# Side-chain preferences of a minibinder against a Pediococcus bacteriocin immunity protein

A phenylalanine in a loop between helices marks the site considered here on the bacteriocin immunity protein of Pediococcus. An aspartate and two isoleucines share its loop, and a tyrosine lies on a neighbouring helix.

Target sequence: MKKADLINAIDETYKDEEVKKNPDIREFLLKFAQQLSEGRDVGLISVKLSNAITDYSLKNDFIIPKALSDLYAIAAKNAEKYRGIMSTNIWL

Starting design, an 88-residue minibinder: LAERIKEIARDAGVSEREFRRRMRQLGREALAEAIADARRQGVLDDPVAFSELLTKHLMLHVLPYISEILERAERRRRARSGGGAPAQ

Here is the predicted structure of the unmutated complex.
């Protein structure tokens, strides 16, 4: 997934009505979008974003906005893809 | 701690017993997939890596179910309002 695509996914999540009302979710979404804009690695931010959503979900008994749940699926798949890419040179 | 989940499950028409049964089932499925994933990656004996895989599979199984229950509860709540406020 390209940087612009992940930023767009974060922006769509940020626009959600329930997400806008939640300062904790807003805070980490803005942080990761800013880090992507500053040129941080897309794979690394996907890992950090998926971890942040996991931590929030566990603290809230998995009761989270649907938009955030959808973002998790995107971030976790992208994080796994980049982890696999980082490991491919071990295959040789 | 669990009061919000109990209330939401009740609003969705799901008994507390059925909710707990379904959560345990999802946990077993997530564990099975995490073990298979860890075997493919060769990290079965790495507790940190395995814990991360288990967490991922738990999230992938549980979040869709919780989202469904929340949506079902909201639909039922709106229907009980008698259609007086369809703009929400």
């Amino acid at each position: 997934m390209k940087k612009a695509d992940l930023i767009n996914a974060i922006d769509e999540t940020y626009k959600d009505e329930e997400v806008k009302k939640n300062p904790d979710i807003r805070e980490f979404l803005l942080k990761f979008a800013q880090q992507l804009s500053e040129g941080r690695d897309v794979g690394l931010i996907s890992v950090k974003l998926s971890n942040a959503i996991t931590d929030y979900s566990l603290k809230n008994d998995f009761i989270i906005p649907k938009a955030l749940s959808d973002l998790y699926a995107i971030a976790a798949k992208n994080a796994e893809k980049y982890r696999g890419i980082m490991s491919t040179n071990i295959w040789l | 701690l669990a009061e919000r989940i109990k209330e939401i499950a009740r609003d969705a028409g799901v008994s507390e017993r059925e909710f707990r049964r379904r959560m345990r089932q999802l946990g077993r499925e997530a564990l099975a997939e995490a073990i298979a994933d860890a075997r493919r990656q060769g990290v079965l004996d790495d507790p940190v890596a395995f814990s991360e895989l288990l967490t991922k599979h738990l999230m992938l199984h549980v979040l869709p179910y919780i989202s469904e229950i929340l949506e079902r509860a909201e639909r039922r709540r709106r229907a009980r309002s008698g259609g007086g406020a369809p703009a929400q």

All structures and binding effects described here are computed estimates that await experimental confirmation.

Initially, the binder's third helix lies across the target's Phe62 and Tyr72, while its first helix meets the target's Asp61 and Ile63. Each round makes one mutation in the running best, which begins as the starting design.

## The third helix over the target loop

In round 1, predicted binding strength for the leucine 63 to phenylalanine variant is far lower than for the running best. The binder's Leu63 nestles among the target's Phe62, Ile64, Ser69 and Tyr72, whereas the variant cannot be placed reliably. A rigid ring may fit this hollow poorly, and leucine stays.

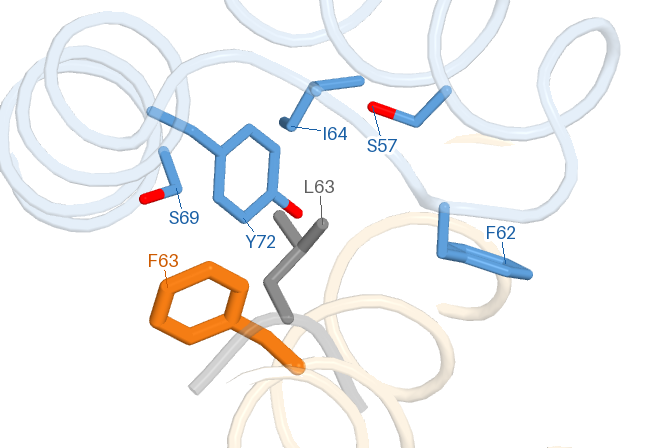
Binder leucine 63 (gray) to phenylalanine (orange), with target Phe62, Ile64, Ser69 and Tyr72 in blue. In every panel, a dashed line is a polar contact in that particular model; a bond that most other predictions lack is treated as absent in the text.

Where methionine 59 is changed to alanine in round 2, the binder's computed affinity falls sharply. The methionine reaches the target's Ile53, Thr54, Ser57, Phe62 and Tyr72, and no dependable complex emerges without it. A methyl group probably leaves much of that space empty. Methionine is retained.

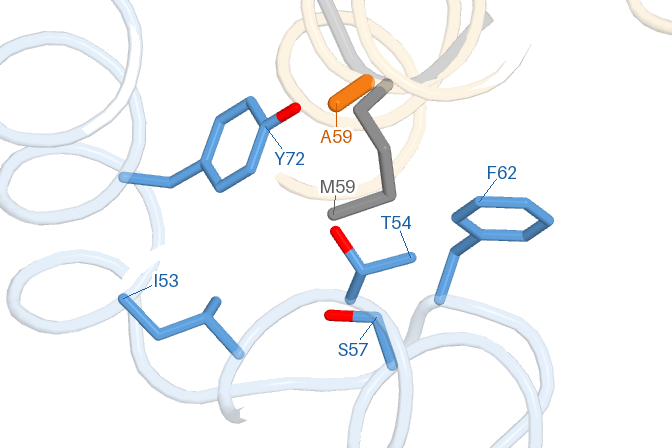
Binder methionine 59 to alanine, overlaid on the earlier pose, with target Ile53, Thr54, Ser57, Phe62 and Tyr72.

Introduced in round 3, serine 67 to glutamate greatly impairs modelled binding. The serine only grazes the target's Lys66 and Ser69, and the variant's placement is uncertain. These light contacts do not explain so large a loss, although added length and charge may contribute. Serine remains.

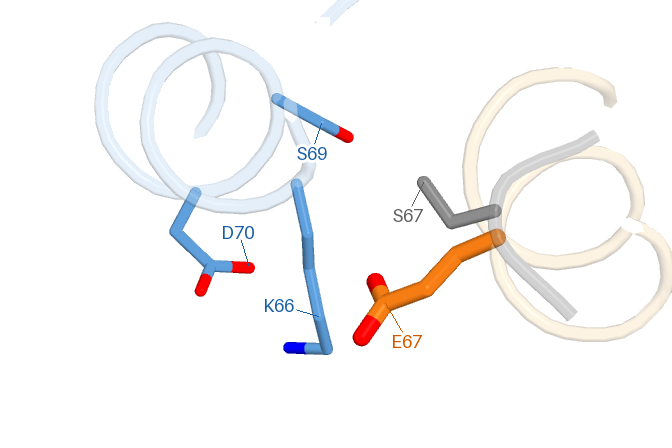
Binder serine 67 to glutamate, overlaid on the earlier pose, with target Lys66, Ser69 and Asp70.

Bearing leucine 70 to phenylalanine, the round 4 binder is predicted to bind much less strongly. Leucine rests against the target's Ile63, while the variant has no well-defined bound arrangement. The ring may be too bulky beside the loop, and the mutation is dropped.

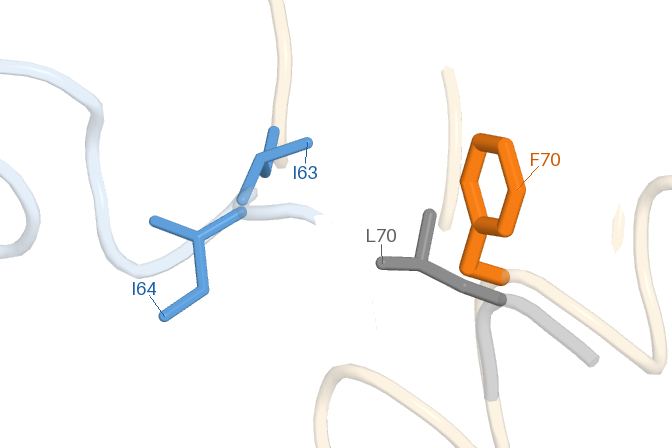
Binder leucine 70 to phenylalanine, with target Ile63 and Ile64.

The expected consequence of isoleucine 66 to tyrosine, in round 5, is severely weakened binding. Isoleucine contacts the target's Phe62. Although aromatic rings can pair favorably, the tyrosine variant yields no trustworthy structure of the complex, and the starting design remains the running best.

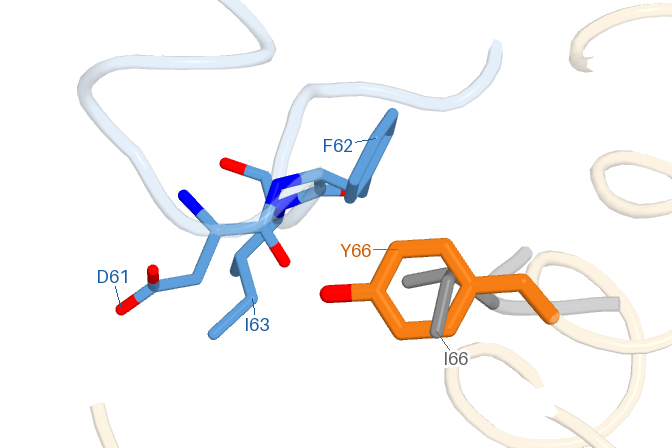
Binder isoleucine 66 to tyrosine, overlaid on the earlier pose, with target Asp61, Phe62 and Ile63.

## The acidic edges of the site

In round 6, predicted binding strength for the lysine 56 to methionine variant is higher than for the running best. This third-helix lysine forms a salt bridge with the target's Glu80. Methionine instead lies against the target's Ala76 and Glu80, and the binder's Gln41, on the second helix, gains a hydrogen bond to that glutamate. Exposed salt bridges often contribute little, so nonpolar packing plus a new polar partner plausibly outweighs the loss. The mutation is carried forward.

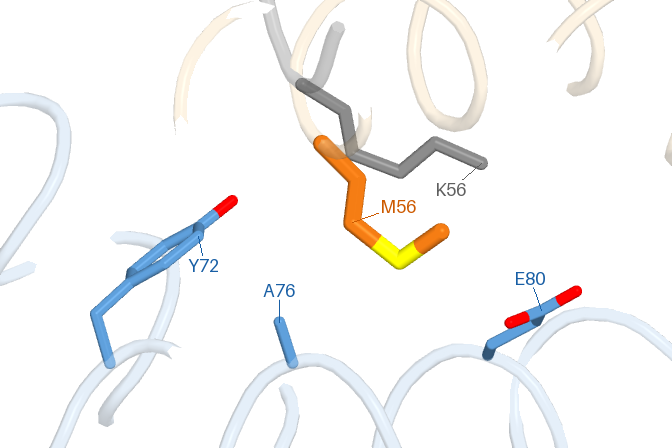
Binder lysine 56 to methionine, with target Tyr72, Ala76 and Glu80.

Where alanine 2 is changed to serine in round 7, computed affinity climbs. The alanine, in the loop preceding the binder's first helix, has no lasting contact with the target. Serine hydrogen-bonds to the target's Asp61, and pairing a small hydroxyl donor with an acidic residue likely accounts for the gain. Serine joins the running best.

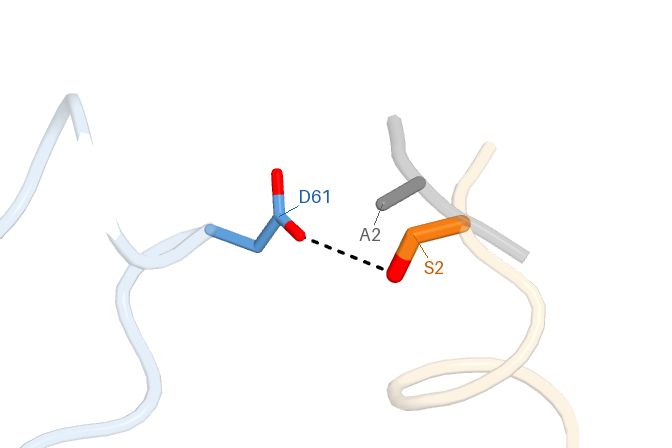
Binder alanine 2 to serine, with target Asp61.

## The loop's outer face and the periphery

Introduced in round 8, isoleucine 66 to leucine greatly impairs modelled binding. Both isomers touch the target's Phe62, so the contacts alone offer no explanation. Moving the branch point may spoil the fit against the ring despite similar size and hydrophobicity. Leucine is not adopted.

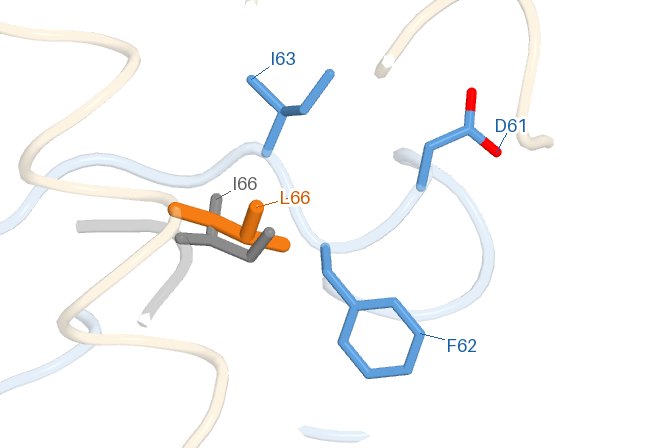
Binder isoleucine 66 to leucine, with target Asp61, Phe62 and Ile63.

Bearing isoleucine 5 to asparagine, the round 9 binder is predicted to bind with about the same strength. On the first helix, isoleucine leans on the target's Asp61 and Ile63. Asparagine instead hydrogen-bonds to the backbone of that aspartate, and the binder's Arg4 gains a hydrogen bond to the backbone of the target's Asn60. The polar gains appear to balance the lost packing, and the running best keeps isoleucine.

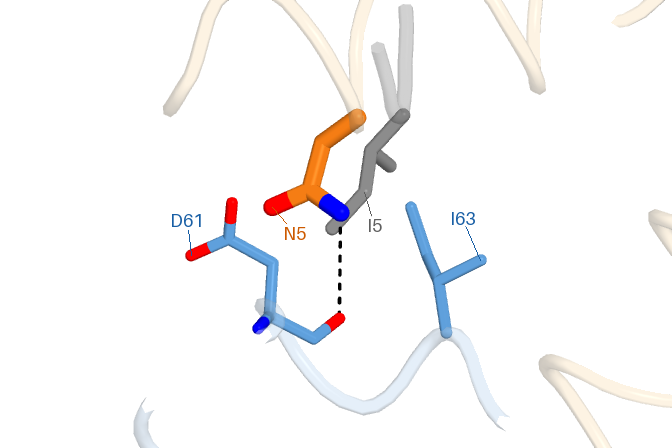
Binder isoleucine 5 to asparagine, with target Asp61 and Ile63.

The expected consequence of arginine 4 to phenylalanine, in round 10, is much weaker binding. This first-helix arginine lies along the target's Ile63, but the variant's position on the target is unresolved. Arginine offers a flexible hydrocarbon stem with a water-compatible tip, a combination that phenylalanine probably cannot replace. Arginine stays.

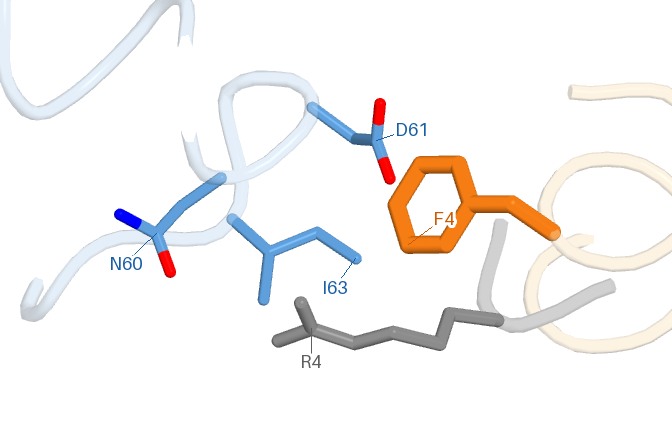
Binder arginine 4 to phenylalanine, overlaid on the earlier pose, with target Asn60, Asp61 and Ile63.

In round 11, predicted binding strength for the alanine 49 to aspartate variant is lower than for the running best. Neither residue makes a persistent contact with the target, leaving the cause open. Aspartate generally supports helices less well than alanine and might unsettle the binder's third helix. Alanine is retained.

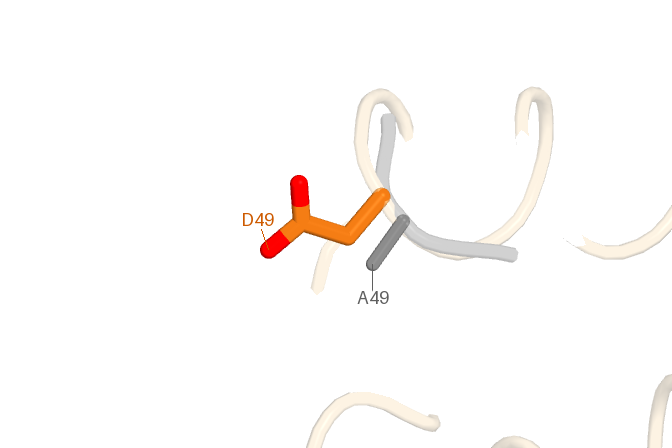
Binder alanine 49 to aspartate, with no target residue near enough to be drawn.

## The loop's side chains and backbone

Where isoleucine 66 is changed to methionine in round 12, computed affinity rises. Methionine maintains the contact with the target's Phe62, although the binder's Ile5 loses touch with the target's Ile63. An unbranched, flexible chain may adapt to the ring better than isoleucine, leucine or tyrosine can. Methionine is carried forward.

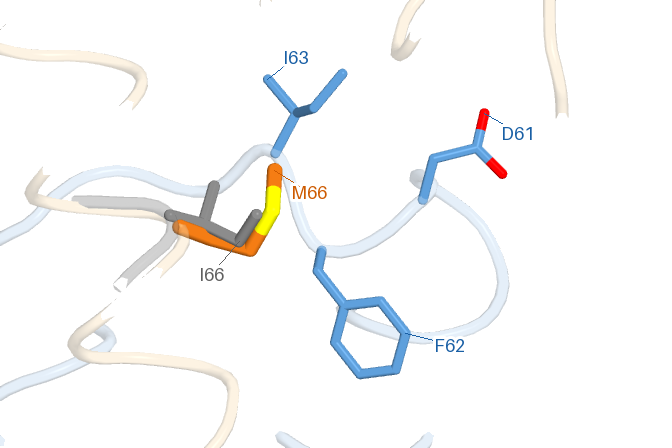
Binder isoleucine 66 to methionine, with target Asp61, Phe62 and Ile63.

Introduced in round 13, leucine 70 to glutamine improves modelled binding. Glutamine preserves leucine's packing against the target's Ile63 and adds a hydrogen bond to the backbone of the target's Ile64. Loops often leave backbone groups available, which may be why an amide suits this position. Elsewhere, the binder's Glu52 gains a salt bridge with the target's Arg83, which may also help. This variant becomes the running best.

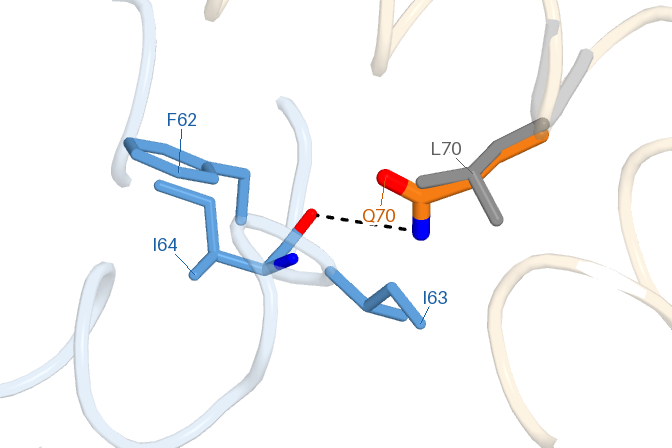
Binder leucine 70 to glutamine, with target Phe62, Ile63 and Ile64.

Bearing valine 62 to tryptophan, the round 14 binder is predicted to bind with essentially unchanged strength. Either side chain reaches from the third helix to the target's Phe62. The indole finds no new partner, suggesting that its extra bulk faces solvent. Valine remains.

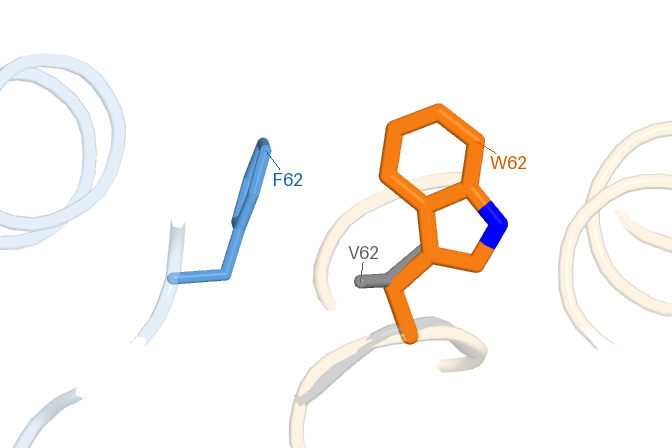
Binder valine 62 to tryptophan, with target Phe62.

## The surface around the target's Tyr72

The expected consequence of leucine 60 to valine, in round 15, is weakened binding. In the running best, this third-helix leucine spans the target's Tyr72 and Ala73. Valine reaches only the tyrosine, and the hydrogen bond from the binder's Gln41 to the target's Glu80 disappears. Valine is probably too short, and leucine is kept.

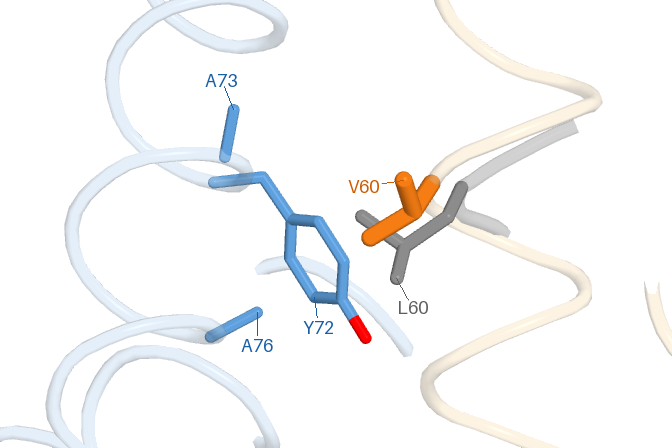
Binder leucine 60 to valine, with target Tyr72, Ala73 and Ala76.

In round 16, predicted binding strength for leucine 63 to phenylalanine, now in a different background, is lower than for the running best. The ring keeps leucine's contacts with the target's Ile64, Ser69 and Tyr72, but exchanges Phe62 for Ile53 and Ser57. The binder's Met59 meanwhile loses that same serine, suggesting that the ring crowds its neighbour. Leucine again stays.

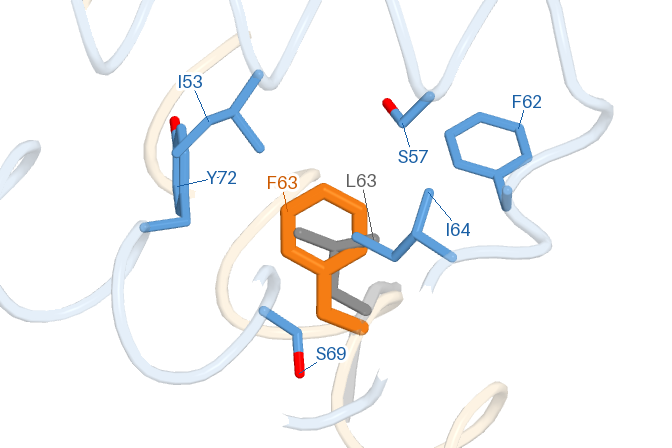
Binder leucine 63 to phenylalanine, with target Ile53, Ser57, Phe62, Ile64, Ser69 and Tyr72.

Where methionine 59 is changed to valine in round 17, computed affinity drops steeply. Valine retains the target's Phe62 and Tyr72 and picks up Leu58, but gives up Thr54 and Ser57. The binder's Glu52 also loses its salt bridge with the target's Arg83, and the binder's Met56 separates from the target's Ala76. Together with the alanine result, this suggests that length matters here. Methionine is retained.

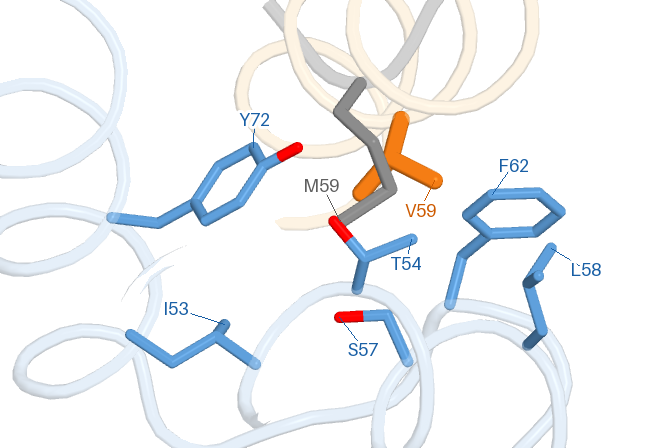
Binder methionine 59 to valine, with target Thr54, Ser57, Leu58, Phe62 and Tyr72.

## The target's Ile63 and Ile64

Introduced in round 18, glutamine 70 to tyrosine greatly impairs modelled binding. Tyrosine still meets the target's Ile63 but lacks the hydrogen bond to the backbone of the target's Ile64. As with phenylalanine earlier, an aromatic ring seems ill suited to this position, and the mutation is dropped.

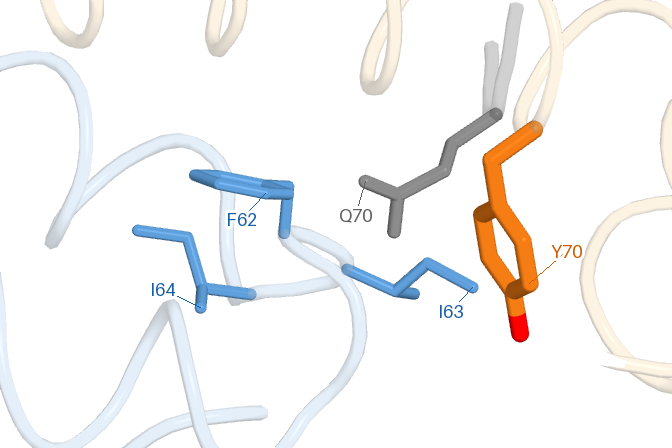
Binder glutamine 70 to tyrosine, with target Phe62, Ile63 and Ile64.

Bearing glutamine 70 to valine, the round 19 binder is predicted to bind less strongly. Valine's side chain cannot form the backbone hydrogen bond and only brushes the target's Ile63, so it apparently lacks both reach and polarity. Glutamine stays.

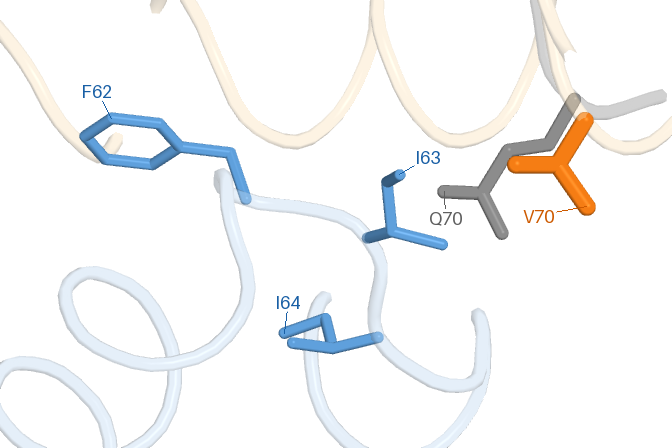
Binder glutamine 70 to valine, with target Phe62, Ile63 and Ile64.

## The whole interface

The best design overall is that of round 13, which combines alanine 2 to serine, lysine 56 to methionine, isoleucine 66 to methionine and leucine 70 to glutamine. Its predicted binding is far stronger than that of the starting design, and its interface is modelled with confidence.

Final sequence: LSERIKEIARDAGVSEREFRRRMRQLGREALAEAIADARRQGVLDDPVAFSELLTMHLMLHVLPYMSEIQERAERRRRARSGGGAPAQ

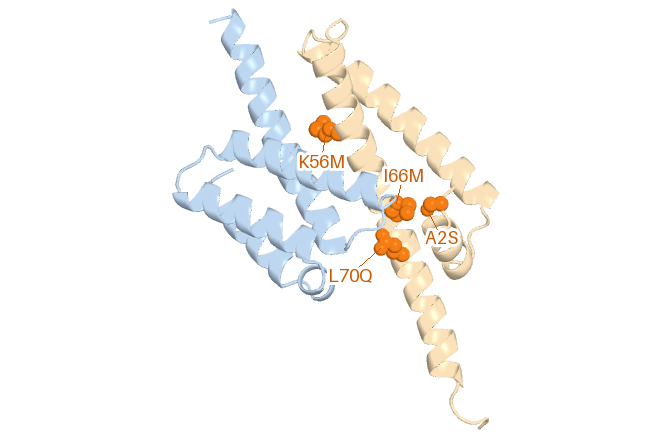
The final complex, with the target pale blue, the binder pale orange and side chains that differ from the start as orange spheres.

The predictions favor a helix that covers the target's Phe62 and Tyr72 with closely fitted nonpolar side chains: a long methionine at binder position 59, leucines at 60 and 63, and a flexible methionine at 66. Around this core, they favor a serine at 2 to hydrogen-bond with the target's Asp61, an arginine at 4 beside its Asn60 and Ile63, and a glutamine at 70 to reach its Ile64 backbone. Near the target's Ala76 and Glu80, methionine is preferred to lysine at binder position 56, accompanied by polar contacts from the binder's Gln41 and Glu52.

Binder position 5 tolerates asparagine and position 62 tolerates tryptophan, without predicted gain. The predictions argue against shortening binder residues 59 or 60, placing leucine at 66, introducing the acidic residues tried at 49 and 67, or putting aromatic rings at 4, 63, 66 or 70.